Side-chain replacements in a nanobody against a carrier domain

The target was a carrier domain-containing protein from Chloroflexota.

Target sequence: MPSQIDQPLVEEIQALLADAMKVPIEMVTADLTFGDLPQWDSLGHMEILMRLEEKYGVEVNAETIARLVSIPEILQFLKENEHE

Starting nanobody, numbered sequentially along the chain: QVQLVESGGGLVQAGGSLRLSCAASGRIEDVDFIGWFRQAQGKEREFVATIALREPATYYTNSVKGRFTISRDDATNTVYLQMNSLKPEDTAIYYCAAFDFRFDREYGYPEVEIYWGQGTQVTVSS

Co-folded model of the target and the binder:
């Protein structure tokens, strides 16, 4: 479970994923992982990555395509990779 | 098991155009996307554009939107990158890449395999 300090960011990520996958926010749990929903498939994955690039400046590359496969991983990456 | 051969790189003046080609062969039935990455000197390899092989979907990094167009010819299994309005910042080695999204339900974790071409140099002079 993310800490209470992370809660606003987790909620932002959940909203971003729900919009990218076109599913109700209730289906996007804080521990959601690639493949848990049929809408998080290869197309959904690229849509999520493009939205992460747009909103947070995430560099899309081989590492992020392979790593950012769950909300916890996305949260951890955003916390680790703050760019000035 | 997937082979990618790039062509079309070269030297061009700023504002000019180039068209890159990526011919794919081998076990491409499991490939979800073919696309392009680029690597400028001293930098990490970054995503440029990709096209889905089974759906009409394309994705572009922000810095190339409106200038680059990715397309495919299914008869020849070839993916093209039309690069217009080129800038010196576009100078890089351009790599074709194929993405195979594997989901291993037995072990409970996803895996993405990326196959790479040899790269083709694009140099944009000012």
């Amino acid at each position: 479970m993310p800490s209470q300090i992370d809660q606003p960011l987790v909620e932002e990520i959940q909203a971003l994923l729900a919009d990218a996958m076109k599913v109700p926010i209730e289906m996007v749990t804080a521990d959601l992982t690639f493949g848990d929903l049929p809408q998080w498939d290869s197309l959904g994955h690229m849509e999520i990555l493009m939205r992460l690039e747009e909103k947070y400046g995430v560099e899309v590359n081989a590492e992020t395509i392979a790593r950012l496969v769950s909300i916890p991983e996305i949260l951890q990456f955003l916390k680790e990779n703050e760019h000035e | 098991q997937v082979q990618l051969v790039e062509s079309g790189g070269g030297l061009v003046q700023a504002g000019g155009s180039l068209r890159l080609s990526c011919a794919a062969s081998g076990r491409i039935e499991d490939v979800d996307f073919i696309g392009w990455f680029r690597q400028a000197q001293g930098k990490e390899r970054e995503f440029v554009a990709t096209i889905a092989l089974r759906e009409p979907a394309t994705y572009y990094t922000n810095s190339v939107k409106g200038r680059f167009t990715i397309s495919r010819d299914d008869a020849t299994n070839t993916v093209y990158l039309q690069m217009n309005s080129l800038k010196p910042e576009d100078t890089a080695i351009y790599y074709c890449a194929a993405f195979d999204f594997r989901f291993d339900r037995e072990y409970g974790y996803p895996e993405v395999e990326i196959y790479w071409g040899q790269g083709t140099q694009v140099t944009v002079s000012s």

All structures and outcomes below were computer predictions, and none was a laboratory measurement.

Trial 1 made the replacement F103S in CDR3, which was predicted to be harmless. The binder's Phe103 had rested against target Phe34 and Gly35, whereas serine only grazed Phe34. That ring was apparently dispensable, but nothing was gained, and the starting design remained the running best.

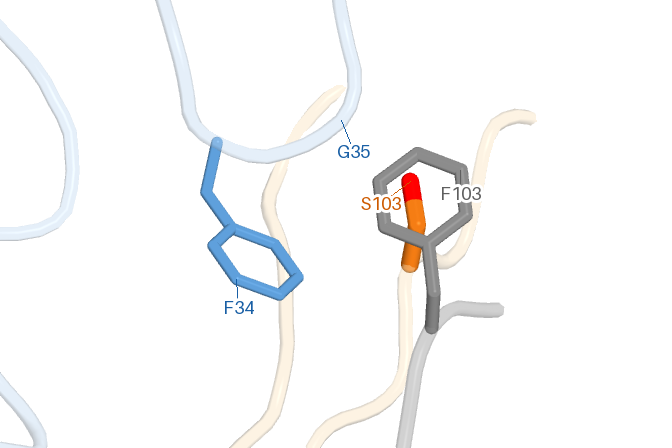
F103S beside target Phe34 and Gly35, with the old side chain in gray, the new one in orange and target residues in blue. Throughout, dashed lines are the polar contacts of just the one model drawn; the text counts only contacts that most of the models share.

Trial 2 combined R102I and F103Y in CDR3 and ranked higher. Neither side chain at 102 had a lasting target contact. Tyrosine at 103 kept an aromatic ring against target Phe34 but left Gly35, while the binder's Asn62 gained hydrogen bonds to target Glu53 and Glu54. Neither replacement could be credited alone, and both entered the running best.

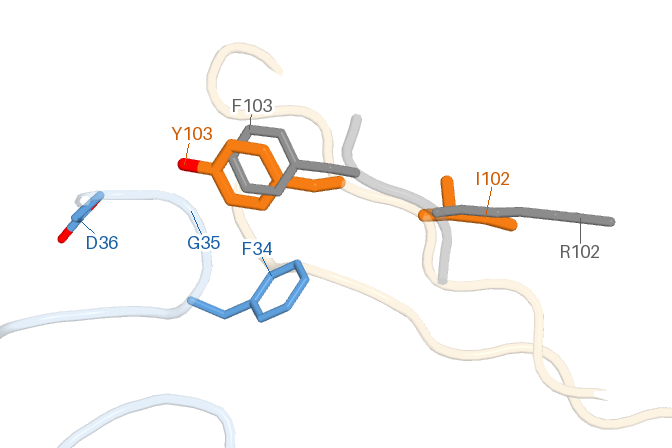
F103Y and R102I, with target Phe34, Gly35 and Asp36.

In trial 3, F101V and R105K in CDR3 left the ranking about level and were not kept. The binder's Phe101 had lain against target Phe34, Ser42 and His45. Valine still met Phe34 and His45 and made a backbone hydrogen bond to Ser42, so a smaller nonpolar residue seemed adequate. Position 105 stayed clear of the target.

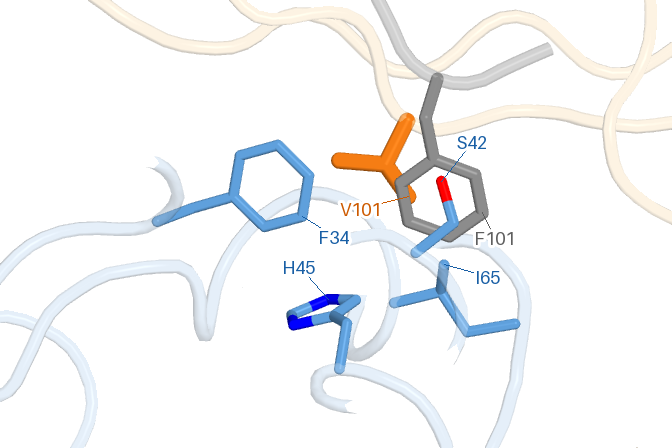
F101V, with target Phe34, Ser42, His45 and Ile65.

Trial 4 tested F101M, P110F and I114R, all in CDR3, and ranked far lower. Methionine kept the old partners of position 101, and phenylalanine, like the proline before it, met target Phe34 and Val69. Arginine traded nonpolar contact with target Ala62 for a hydrogen bond to its backbone, and the binder's Val112 lost target Ile65. Losing proline's rigidity or adding charge beside a nonpolar patch may have mattered, but the effects could not be separated.

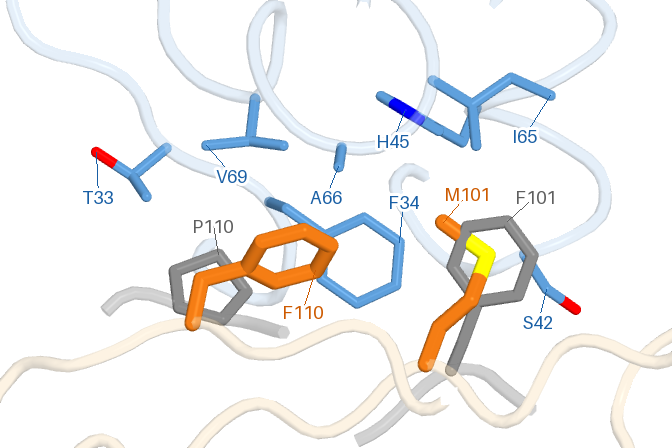
F101M and P110F, with target residues including Phe34, His45 and Val69.

Trial 5, Y59K in CDR2, was predicted to be harmful. The tyrosine had hydrogen-bonded to the backbone of target Leu43 and covered Met46, Glu47 and Met50. Lysine formed a salt bridge with Glu47 and otherwise kept only Met50, and the binder's Thr61 and Asn62 lost their hydrogen bonds to the target. An ion pair was probably poor compensation for a ring spread across a helix.

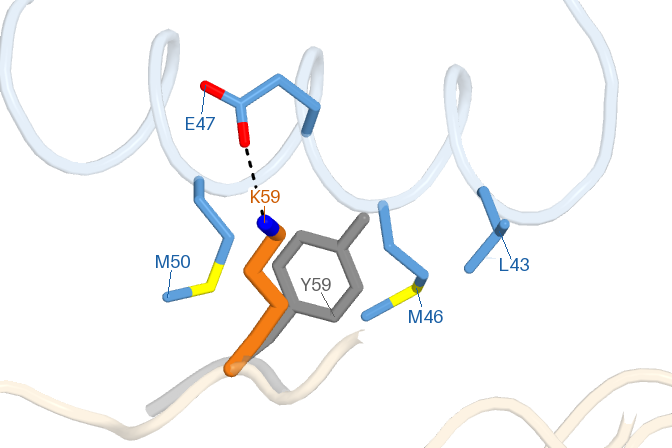
Y59K, with target Leu43, Met46, Glu47 and Met50.

Trial 6 joined E55D in CDR2 with F101R and Y103I in CDR3, and ranked much lower. The original binder residues had touched target Leu43 from position 55, Phe34 from both 101 and 103, and Ser42 and His45 from 101. The variant could not be placed reliably, so its contacts offered no explanation.

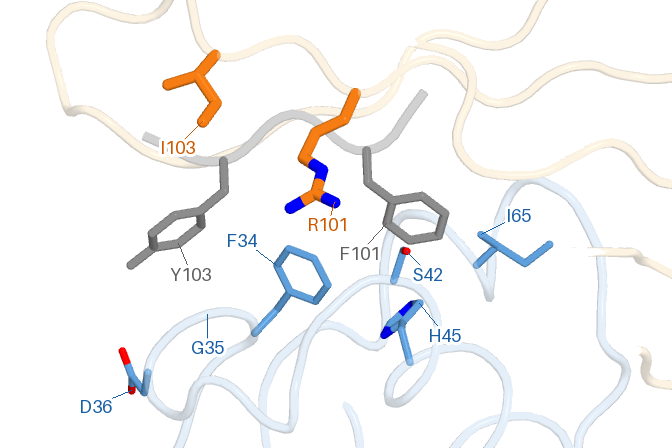
F101R and Y103I laid onto the earlier design's pose, with target residues including Phe34, Ser42 and His45.

Trial 7 introduced E55R and A57G in CDR2 and G108R in CDR3, a set predicted to be helpful. Arginine at 55 kept the glutamate's contact with target Leu43 and added a salt bridge to Asp41. Position 57 brushed Leu43 before and after, and the new arginine at 108 came just within reach of target Thr33. Positive charge plausibly suited this acidic target, although no replacement was tested alone. All three joined the running best.

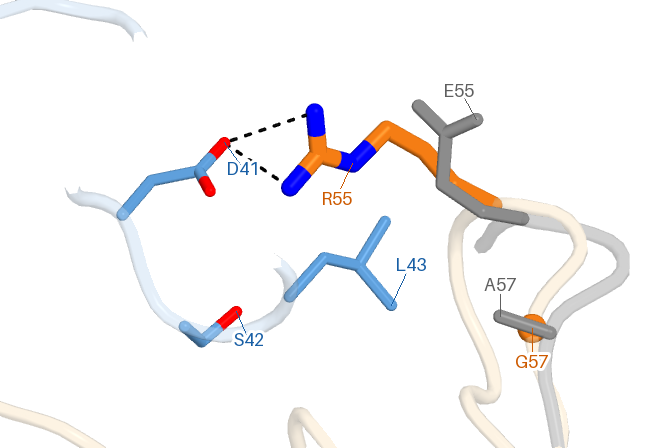
E55R and A57G, with target Asp41, Ser42 and Leu43.

With F33Y in CDR1, trial 8 ranked far lower. The phenylalanine had sat against target Ser42, Leu43 and Met46. Tyrosine gained a hydrogen bond to the Ser42 backbone but lost Leu43, and the binder's Thr61 and Asn62 released target Glu53. The only chemical difference was a hydroxyl, which suggested little tolerance for its added length or polarity.

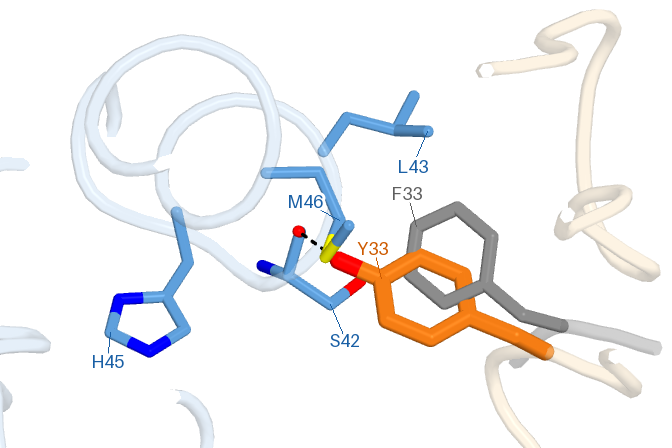
F33Y, with target Ser42, Leu43, His45 and Met46.

Trial 9 paired Y59F in CDR2 with F101Q in CDR3 and was predicted to be very harmful. Phenylalanine at 59 kept the ring's contacts but could not hydrogen-bond to the backbone of target Leu43. Glutamine at 101 held target Phe34 while giving up Ser42, His45 and Ile65. The missing hydroxyl, the new polar amide or both could have been responsible.

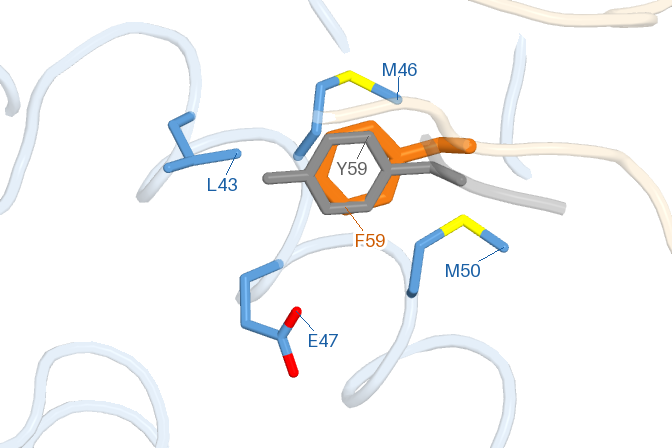
Y59F, with target Leu43, Met46, Glu47 and Met50.

Trial 10 brought together F33W in CDR1 with R108S and Y109F in CDR3, and ranked lower. Tryptophan reached target Ile65 but lost Leu43, and the binder's Tyr59 lost its hydrogen bond to that leucine. Serine gave up the arginine's faint contact with target Thr33, while position 109 remained unengaged. Crowding at 33 was one possible cause.

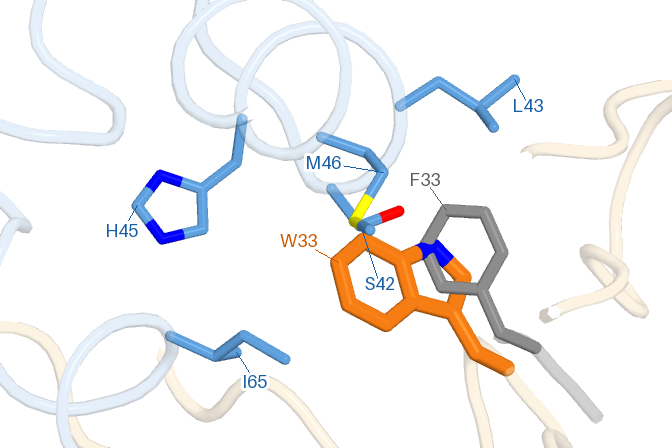
F33W, with target Ser42, Leu43, His45, Met46 and Ile65.

The replacements of trial 11, G57M and Y59T in CDR2 and P110I in CDR3, were predicted to be harmful. Methionine made fuller contact with target Leu43, and isoleucine kept the proline's partners, target Phe34 and Val69. Threonine, however, retained only target Met50 from the tyrosine's broad footprint, a loss resembling the one with lysine.

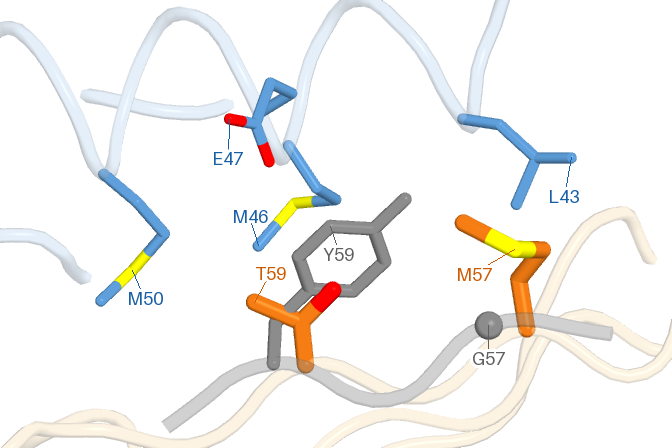
Y59T and G57M, with target Leu43, Met46, Glu47 and Met50.

Trial 12 made only D32F, in CDR1, and ranked far lower. The aspartate had hydrogen-bonded to target Ser42. Phenylalanine touched more of the target, meeting Phe34, Asp41 and Ser42, but lost that bond. The binder's Phe33 also left target Leu43, and framework Phe47 lost its backbone hydrogen bond to target Val60. A small polar residue appeared to suit this spot better than a bulky ring.

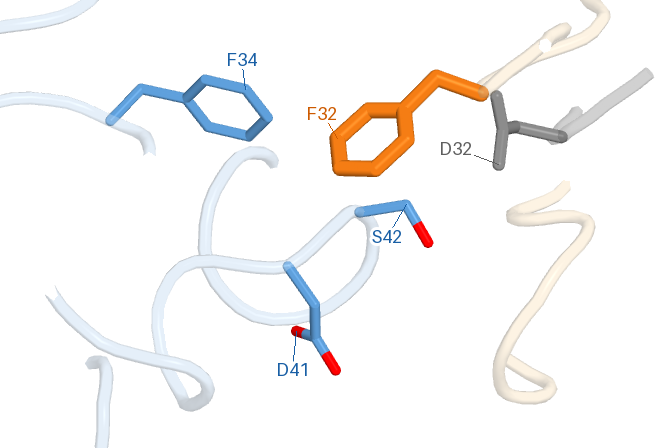
D32F, with target Phe34, Asp41 and Ser42.

In trial 13, T50Y and R55Y in CDR2 with F99R in CDR3 were predicted to be very harmful. The binder's Thr50 had skimmed target Met46, Arg55 had paired with target Asp41, and Phe99 had leaned on target Ile65. No dependable binding arrangement emerged, so added bulk, the removed ion pair and charge at a nonpolar contact all remained possible causes.

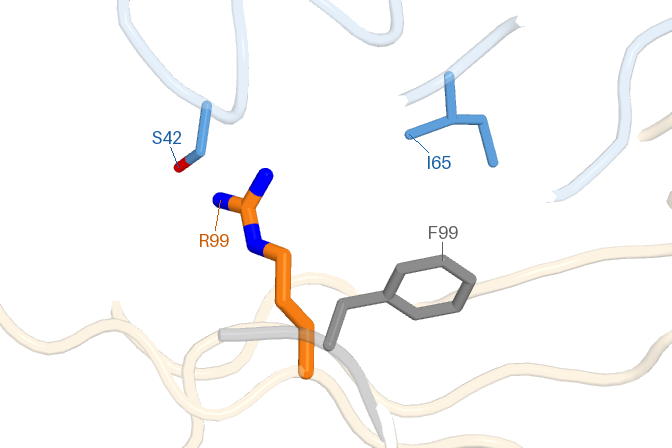
F99R laid onto the earlier design's pose, with target Ser42 and Ile65.

Trial 14, Y59R in CDR2 with F101L in CDR3, also ranked much lower. Arginine kept only target Met50 among the tyrosine's partners, and leucine held target Phe34 and His45 but lost Ser42 and Ile65. The binder's Arg108 gained a salt bridge to target Asp31. Since valine had been tolerated at 101, losing Tyr59 was the likelier cause, though it was not isolated.

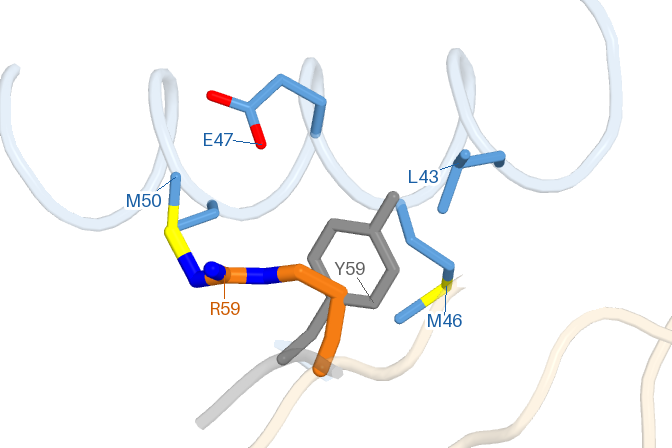
Y59R, with target Leu43, Met46, Glu47 and Met50.

Trial 15 combined T50I in CDR2 with R108E in CDR3 and ranked lower. Isoleucine pressed more closely on target Met46, while glutamate lost the light contact with target Thr33. The binder's hydrogen bonds to target Ser42, Val60 and Glu53 disappeared. Extra bulk may have shifted the interface, or the negative charge may have been repelled by the acidic target.

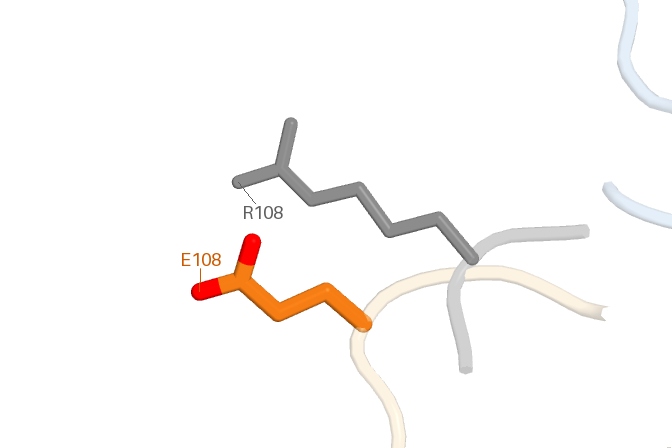
R108E, with no target residue near enough to be drawn.

Trial 16 made the CDR1 replacement F33L, which was predicted to be helpful and entered the running best. Leucine kept target Ser42 and Met46 without the ring's contact with Leu43. The binder's Asp32 now bonded to Ser42 through the backbone, Thr50 settled against Met46 and framework Phe37 reached target Ala62, although the backbone bond to target Val60 was lost. Leu43 had also been lost with tyrosine and tryptophan, so that loss alone did not explain their outcomes. A compact nonpolar side chain probably let neighboring residues fit better.

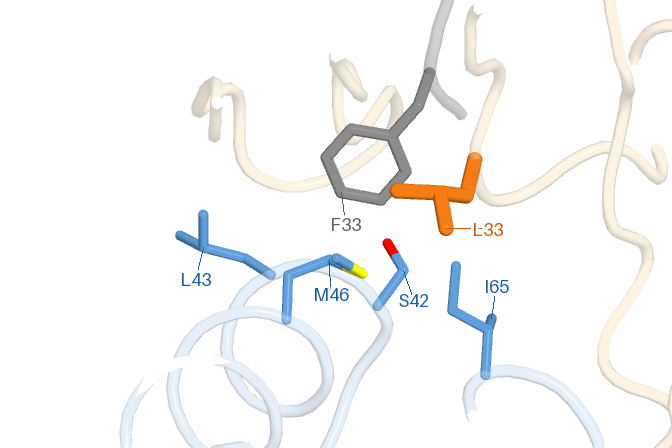
F33L, with target Ser42, Leu43, Met46 and Ile65.

Trial 17, T50S in CDR2, was predicted to be harmless and was not kept. Removing the methyl group loosened contact with target Met46, which apparently contributed little.

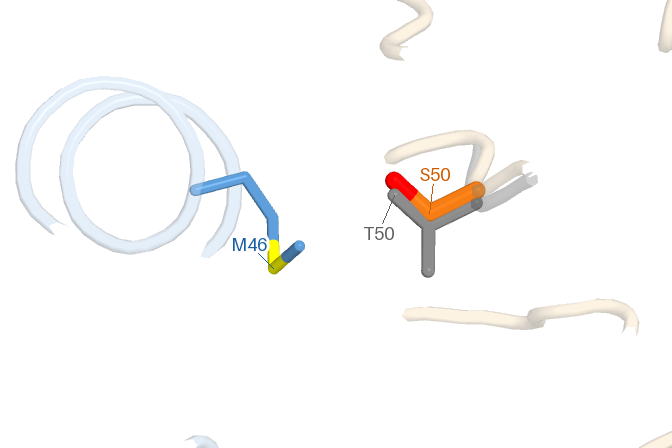
T50S, with target Met46.

The best design overall came from trial 16. It carried F33L, E55R, A57G, R102I, F103Y and G108R, ranked far higher than the start and had a confidently predicted interface.

Final sequence: QVQLVESGGGLVQAGGSLRLSCAASGRIEDVDLIGWFRQAQGKEREFVATIALRRPGTYYTNSVKGRFTISRDDATNTVYLQMNSLKPEDTAIYYCAAFDFIYDREYRYPEVEIYWGQGTQVTVSS

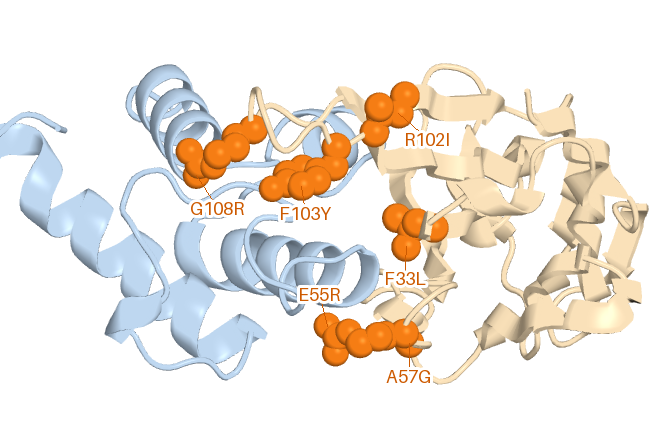
The final complex, with the target in pale blue, the binder in pale orange and side chains differing from the start as orange spheres.

Against the target helix bearing Ser42, Leu43, Met46 and Met50, the predictions favored a small polar residue at binder position 32, leucine at 33 and tyrosine at 59, with threonine or serine at 50. Nonpolar binder residues covered much of the rest: Phe101 and Pro110 met target Phe34, Phe37 and Phe99 met Ala62 and Ile65, and Phe47 met Met46, Met50 and Val60. Valine was tolerated at 101 and serine at 103, while positions 37 and 47 were never varied.

At the acidic edge, the favored design placed the binder's Arg55 against target Asp41 and Arg108 against Asp31 and Asp36, though neither arginine was assessed alone. The predictions argued against a bulky ring at 32, enlarging the ring at 33 and giving up Tyr59, even for a salt bridge. Less certainly, because they came with other replacements, they also disfavored charged or polar side chains at the nonpolar positions 99, 101 and 114.